Engineer: The target is eL20, an archaeal protein of the large ribosomal subunit, or possibly one domain of it: MLSIYRVSGKFRMGEFIQKFSIEVIAENEDKAKEYTYSILGSKHKVKRYHIWIQDIQKISPDEAEDPRVAFKYKLLTEGQIVQ

The starting binder is a nanobody, numbered sequentially along its chain rather than by an antibody scheme: DVQLVESGGGLVQAGGSLRLSCAASGFTFSSEEMYWGRQAPGKGREWVSGITEGGDLTAYASSVKGRFTISRDNAKNTLYLQMNNLKPEDTALYYCVKYRDDPSEEEYNPASFQYWGQGTQVTVSS

The two are predicted to dock like this:
């Protein structure tokens, strides 16, 4: 079953430490962590050892702050699109 | 300059209806997914509804499904929200929302990559 996870923490970009908070759709917490590493790593060329996940929460779609994620989640779970 | 201007809010009794509009400019409206969000007094922002670029797919938060209808007119660069059977808990500032054009910034803090309008107030009395 797909859920929305809110993943937050820090990552190093050059000499700066950046905070992050993202929402991802995943089958479980481990997958949510993997997607987070992939998103941050691919777009900022940041190695995994420079990404520190500090919190991960399963949230309801109505609690989601990211409208794009909430919308995609509803489309997926209502059978209007496939992954 | 991206501009999103919401209108159509007001005071209405429970059970009533309102139609919100969002006039969009400064970007290619027909190429963008669009969303409605809202913020009730003393609460955080919450997602209400979304619609694809062409208007062929829509989805709704559980609290408004069956009562609200999102639509768009790409020829007029306008997004709509028809709100029926309004309830006091629908009282909020309503915003239309789009994402910024630079997707590389989305991973840091998605809220900072969202463009929200000024909002239009909807107040539902019991």
């Amino acid at each position: 079953m797909l859920s929305i996870y809110r993943v937050s923490g820090k990552f190093r970009m050059g000499e700066f430490i950046q905070k992050f908070s993202i929402e991802v759709i995943a089958e479980n917490e481990d997958k949510a962590k993997e997607y987070t590493y992939s998103i941050l790593g691919s777009k900022h060329k940041v190695k995994r050892y420079h990404i520190w996940i500090q919190d991960i929460q399963k949230i309801s779609p109505d609690e989601a702050e990211d409208p794009r994620v909430a919308f995609k989640y509803k489309l997926l779970t209502e059978g209007q699109i496939v992954q | 300059d991206v501009q999103l201007v919401e209108s159509g809010g007001g005071l209405v009794q429970a059970g009533g209806s309102l139609r919100l509009s969002c006039a969009a400019s400064g970007f290619t409206f027909s190429s963008e997914e669009m969303y409605w969000g809202r913020q009730a007094p003393g609460k955080g922002r919450e997602w209400v509804s979304g619609i694809t670029e062409g208007g062929d797919l829509t989805a709704y938060a559980s609290s408004v499904k069956g009562r609200f209808t999102i639509s768009r007119d790409n020829a007029k660069n306008t997004l709509y929200l028809q709100m029926n059977n309004l309830k006091p808990e629908d009282t909020a500032l309503y915003y239309c929302v789009k994402y910024r054009d630079d997707p590389s910034e989305e991973e840091y803090n998605p809220a900072s990559f969202q463009y929200w309008g000024q909002g239009t107030q909807v107040t539902v009395s019991s």

What does the site look like?

Analyst: It spans helices, strands and loops. The target's Pro67, Arg68 and Phe71 form a helical patch that meets the nanobody's Tyr35, with the binder's Trp47 and Tyr99 alongside. CDR2 reaches the target's Leu75 and Gln80, and CDR3 extends toward its Ile22 and His44. The structures are computed, and every effect comes from comparing predicted interfaces, not from measurement.

Engineer: Is the Ile51→Phe/Leu57→Tyr/Glu106→Trp/Pro110→Ser variant worth pursuing?

Analyst: No, predicted binding is far worse. The binder's Leu57 originally rests against the target's Leu75 and Gln80, and its Pro110 against Ile22. The variant has no reliable placement, so the cause is unclear. The start remains the working design.

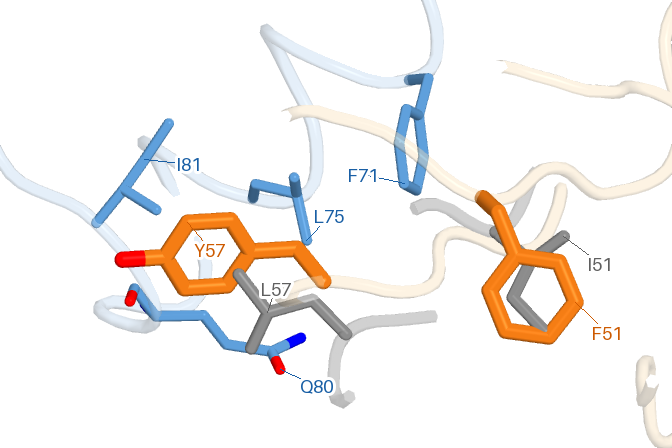
Leu57→Tyr and Ile51→Phe near the target's Phe71, Leu75 and Gln80, with old side chains gray, new ones orange and target residues blue. The close-ups each come from a single predicted structure, whose polar contacts are dashed; the text follows the consensus of the predictions, so the two can differ.

Engineer: Does binding survive Tyr35→Ser/Pro103→Leu/Gln114→Thr intact?

Analyst: No, it is predicted to weaken sharply, and the pose becomes uncertain. Of the replaced residues, only CDR1's Tyr35 makes substantial contact. Serine probably cannot cover the target's Pro67, Arg68 and Phe71 as a ring does.

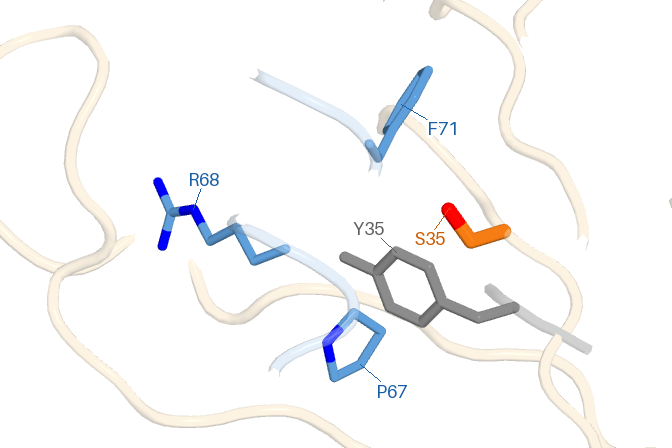
Tyr35→Ser beside the target's Pro67, Arg68 and Phe71.

Engineer: How's binding affected by Tyr35→Ile/Tyr99→His/Glu106→Tyr/Asn109→Leu?

Analyst: Very negatively in the model, with no dependable pose. The binder's Tyr99 normally hydrogen-bonds to the target's Asp66 and the backbone of Arg68. Replacing it together with Tyr35 may strip too much from that patch.

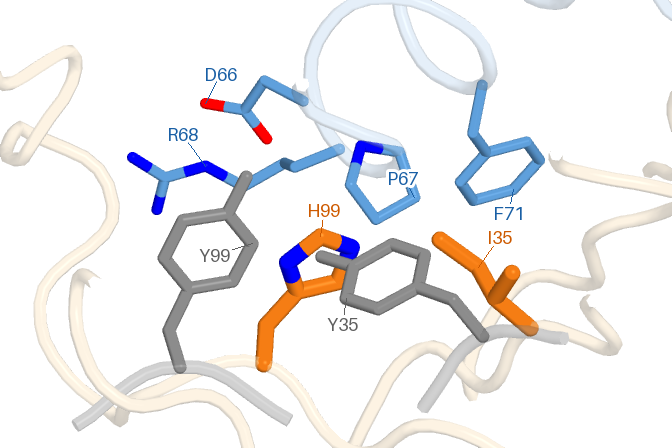
Tyr35→Ile and Tyr99→His with the target's Asp66, Pro67, Arg68 and Phe71.

Engineer: Would Pro103→Ala/Ser104→Glu be a step backward?

Analyst: No, a predicted step forward, and it becomes the working design. In CDR3, Ser104 has no consistent partner, whereas Glu104 hydrogen-bonds through its backbone to the target's Lys43. Ala103 only grazes the target's Arg68. Removing proline may let the loop settle differently, but the two effects can't be separated.

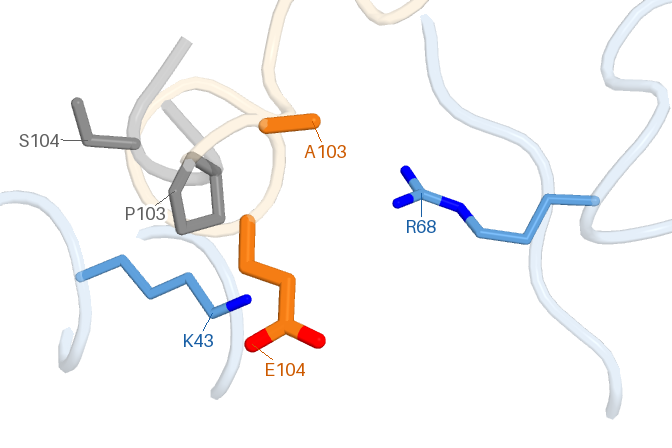
Ser104→Glu and Pro103→Ala near the target's Lys43 and Arg68.

Engineer: Is Tyr35→Met/Gln114→Met worth pursuing?

Analyst: No, it is expected to bind far worse. Met35 keeps tyrosine's partners and Met114 gains contact with the target's Pro67 and Arg68, but the binder's Tyr99 loses its bond to Asp66 and its Thr52 leaves Phe71. A flexible chain may support this patch less well than a flat ring.

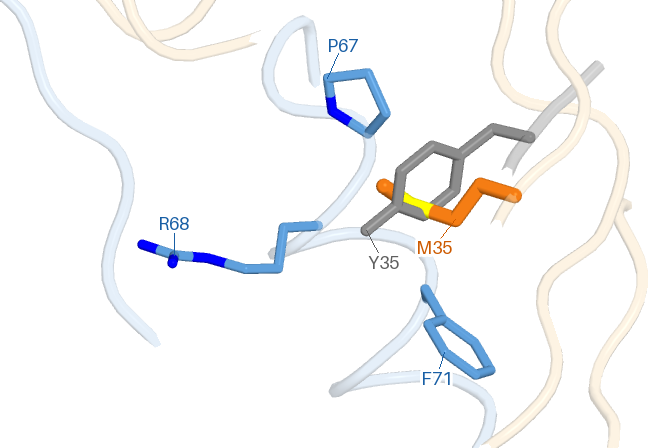
Tyr35→Met against the target's Pro67, Arg68 and Phe71.

Engineer: Does binding survive Glu33→Phe/Ile51→Trp/Tyr99→Trp?

Analyst: No, the prediction drops steeply and gives no trustworthy pose. The binder's Glu33 and Ile51 border the target's Phe71, and its Tyr99 lies against Arg68. Bulkier rings could crowd this area.

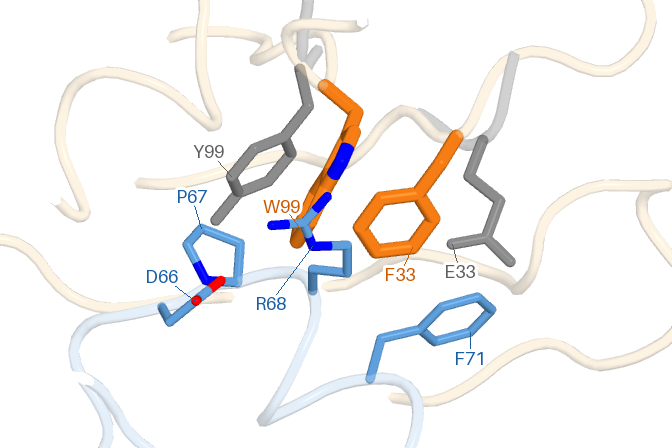
Tyr99→Trp and Glu33→Phe around the target's Asp66, Arg68 and Phe71.

Engineer: What does Tyr35→Met/Thr58→Leu/Glu106→Leu/Pro110→Ile do to binding?

Analyst: Predicted binding falls a long way. The pose shifts: Leu58 lies against the target's Gln80 and Val82, but Met35 loses Arg68, and neither Leu106 nor Ile110 finds a steady partner. The gains at CDR2 apparently don't make up for losses elsewhere.

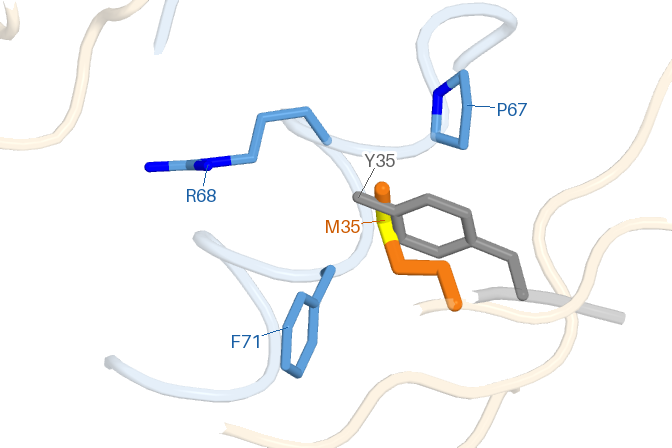
Tyr35→Met with the target's Pro67, Arg68 and Phe71.

Engineer: Would Tyr35→Met/Glu107→Trp set the binder back?

Analyst: Yes, badly, according to the model, which cannot place it reliably. The binder's Glu107 touches the target's Ile39 and forms a salt bridge with Lys43. Tryptophan cannot pair charges, and the ring at 35 is gone too, so either could matter.

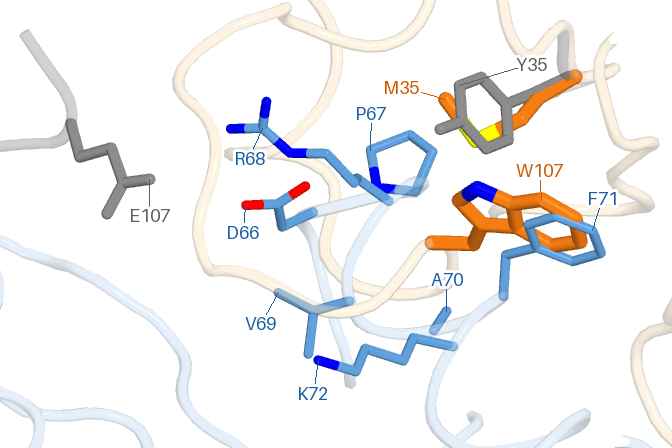
Glu107→Trp and Tyr35→Met, shown with the target's Asp66 through Lys72.

Engineer: Is Tyr35→Asn/Thr58→Val/Tyr99→Leu/Glu104→Pro worth pursuing?

Analyst: No, computed binding is much weaker. Asn35 retains only the target's Pro67, Leu99 retains only Arg68, and Pro104 lacks the backbone bond to Lys43. Val58 reaches the target's Val82, but thinner coverage of the helical patch probably outweighs that.

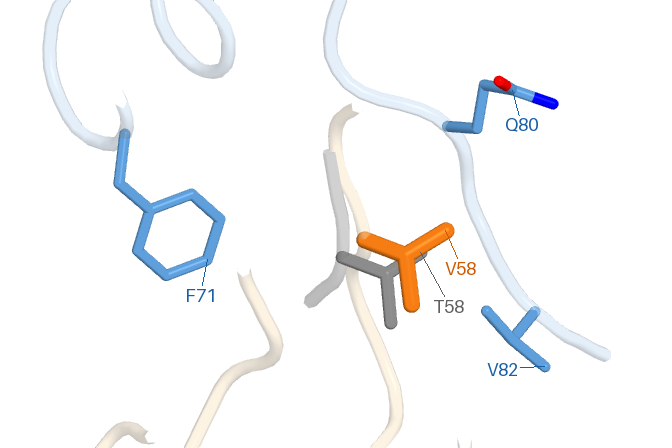
Thr58→Val near the target's Phe71, Gln80 and Val82.

Engineer: Does binding survive Asp101→Lys/Glu105→Tyr/Glu106→Gly/Gln114→Phe intact?

Analyst: Yes, and it is predicted to improve, making this the working design. Gln114 only skims the target, while Phe114 lies against its Asp66, Pro67 and Arg68. The binder's Tyr108 also gains the target's Ile22, Leu40 and Lys43, although Tyr99 loses its bond to Asp66. The other new residues make little contact. A ring over proline and arginine is a plausible contributor, but it isn't isolated.

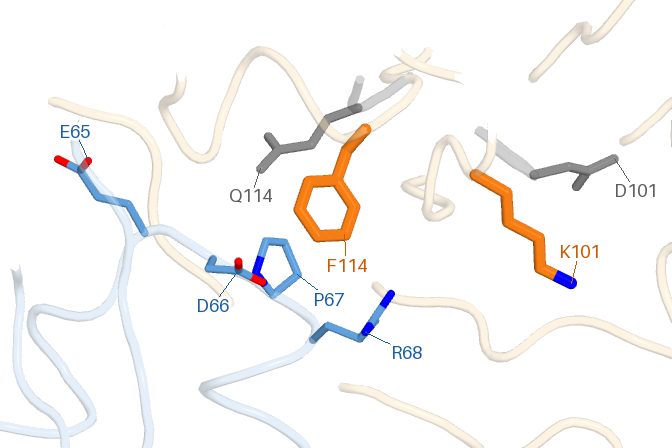
Gln114→Phe and Asp101→Lys, with the target's Glu65, Asp66, Pro67 and Arg68.

Engineer: How's binding affected by Glu104→Ser/Glu107→Tyr/Phe113→Arg?

Analyst: Positively in the prediction, so these changes carry forward. Phe113 makes only glancing contact, whereas Arg113 hydrogen-bonds to the backbone of the target's Ser21. The binder's Lys101 and Ala103 gain backbone bonds to the target's Lys43, suggesting that CDR3 resettles. Glu104 and Glu107 have already lost their bonds to that lysine, so replacing them may cost little.

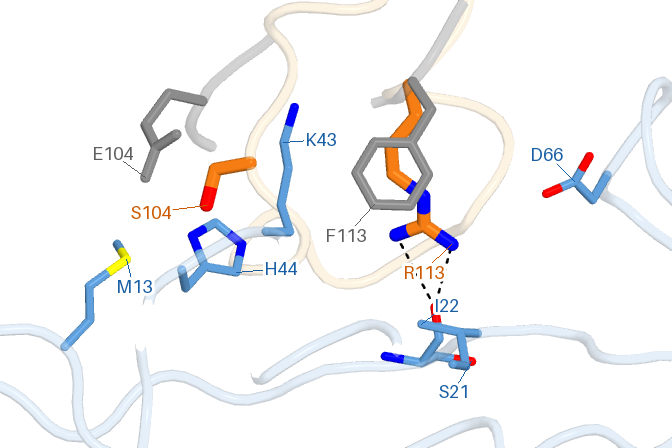
Phe113→Arg and Glu104→Ser near the target's Met13, Ser21, Lys43 and His44.

Engineer: Would Thr52→Ile/Leu57→Ile/Arg113→Lys be a step backward?

Analyst: Yes, a large predicted one. Ile52 still meets the target's Phe71 and Ile57 trades Gln80 for Leu75, but Lys113 loses the bond to Ser21, and CDR3's backbone bonds to Lys43 disappear. Arginine's reach and hydrogen-bonding geometry may matter more than its charge.

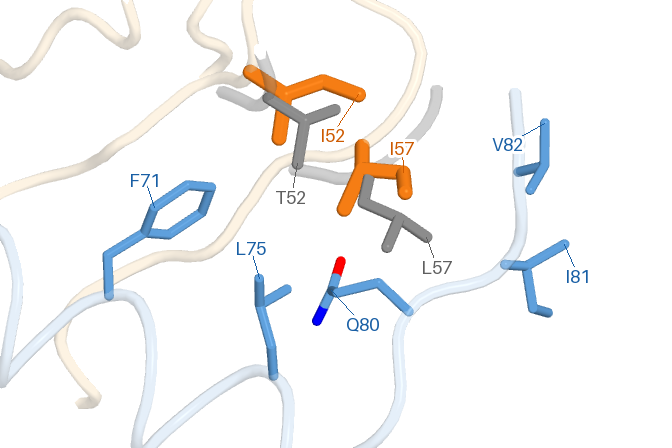
Leu57→Ile and Thr52→Ile beside the target's Phe71, Leu75 and Gln80.

Engineer: Is Gly50→Ile/Asp102→His/Phe114→Gly worth pursuing?

Analyst: No, modelled binding is far poorer, with no credible pose. Glycine at 114 removes the ring covering the target's Pro67 and Arg68, while Ile50 adds bulk near its Phe71. Either is a possible cause.

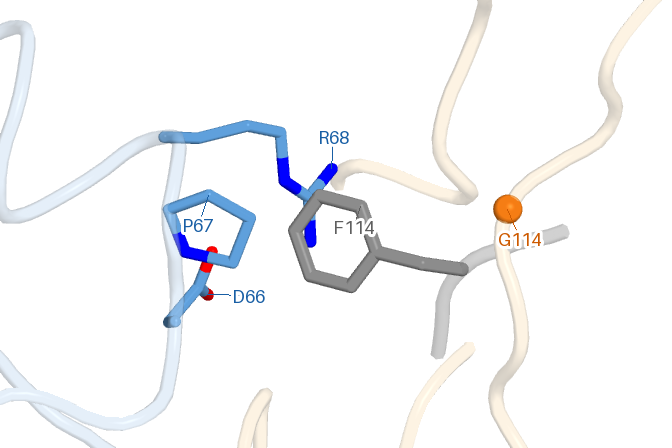
Phe114→Gly next to the target's Asp66, Pro67 and Arg68.

Engineer: Does binding come through Leu57→Lys/Ala103→Ser/Tyr105→Leu/Phe114→His intact?

Analyst: No, it is predicted to weaken. In the working design, Tyr105 now nestles among the target's Ile22, Ile39, Leu40, Lys43 and His44. Leu105 holds none of these, and Ser103 loses the bond to Lys43. Lys57 keeps the target's Gln80 and His114 adds hydrogen bonds to Asp66 and Arg68, but these seem not to compensate.

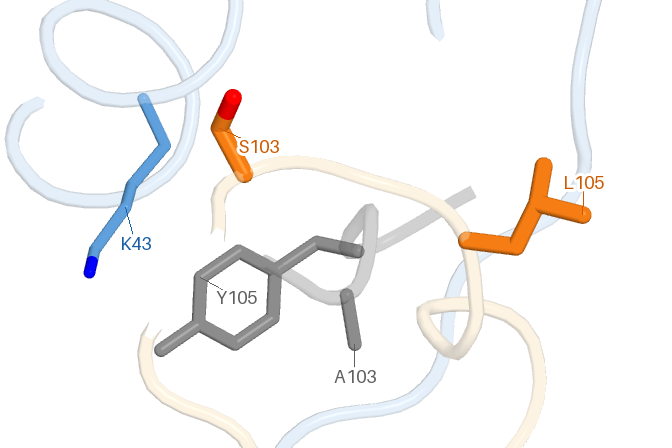
Tyr105→Leu and Ala103→Ser with the target's Lys43.

Engineer: How's binding affected by Tyr108→Glu/Phe114→Lys?

Analyst: Very negatively, as computed, and the pose moves. The binder's Tyr108 lies along the target's Lys19 and Phe20, pairing backbones with Ser21, while Glu108 merely brushes Lys43. Lys114 has no stable partner. Charged chains appear to be poor substitutes for these rings.

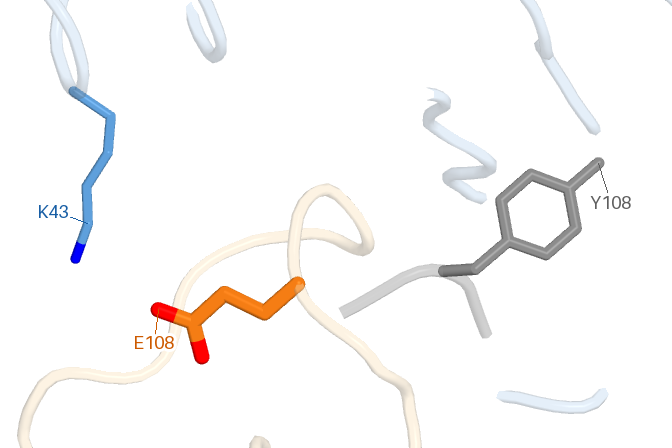
Tyr108→Glu near the target's Lys43.

Engineer: Would Tyr35→Phe/Tyr105→Arg/Pro110→His be a step backward?

Analyst: Yes, predicted binding worsens. Phe35 preserves tyrosine's contacts, and His110 adds hydrogen bonds to the target's Ser21 and Glu65. However, Arg105 only grazes the target's Met13, and CDR3's backbone bonds to Lys43 vanish. Losing the ring at 105 is the likeliest explanation.

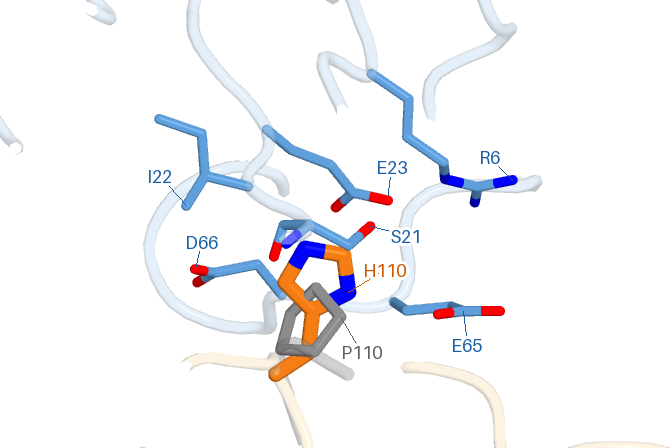
Pro110→His among the target's Ser21, Ile22, Glu23, Glu65 and Asp66.

Engineer: Which design comes out best overall?

Analyst: The working design, carrying Asp101→Lys/Pro103→Ala/Glu105→Tyr/Glu106→Gly/Glu107→Tyr/Phe113→Arg/Gln114→Phe, all in CDR3, with position 104 back to serine. It has a confidently modelled interface and is predicted to bind far better than the start: DVQLVESGGGLVQAGGSLRLSCAASGFTFSSEEMYWGRQAPGKGREWVSGITEGGDLTAYASSVKGRFTISRDNAKNTLYLQMNNLKPEDTALYYCVKYRKDASYGYYNPASRFYWGQGTQVTVSS

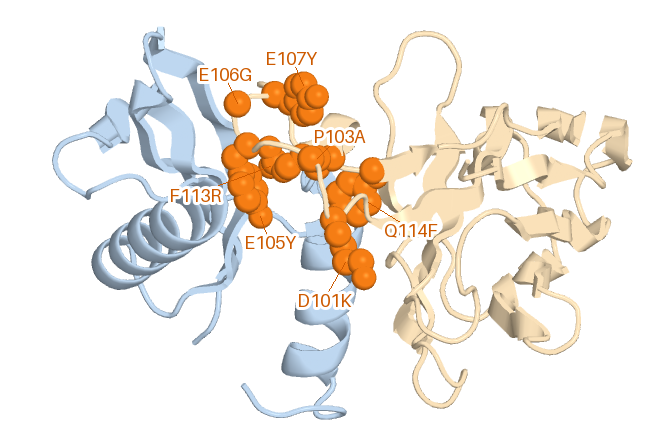
The final complex, with the target pale blue, the binder pale orange and side chains that differ from the start as orange spheres.

Engineer: What does this target want from a binder?

Analyst: The predictions favor aromatic cover over the target's Pro67, Arg68 and Phe71, supplied by the binder's Tyr35, Trp47, Tyr99 and Phe114. They also favor the binder's Tyr105 in the largely hydrophobic patch around the target's Ile22 and Leu40, and its Tyr108 along the strand at Phe20.

The polar anchors are the binder's Arg113 to the backbone of the target's Ser21, the backbone at 101 and 103 to Lys43, and a salt bridge from framework Lys65 to the target's Glu78.

The predictions disfavor swapping those rings for small, aliphatic or charged side chains, or adding bulk around the target's Phe71. Every variant replacing Tyr35 fares worse, though changes always come in groups, so each position's role remains an inference.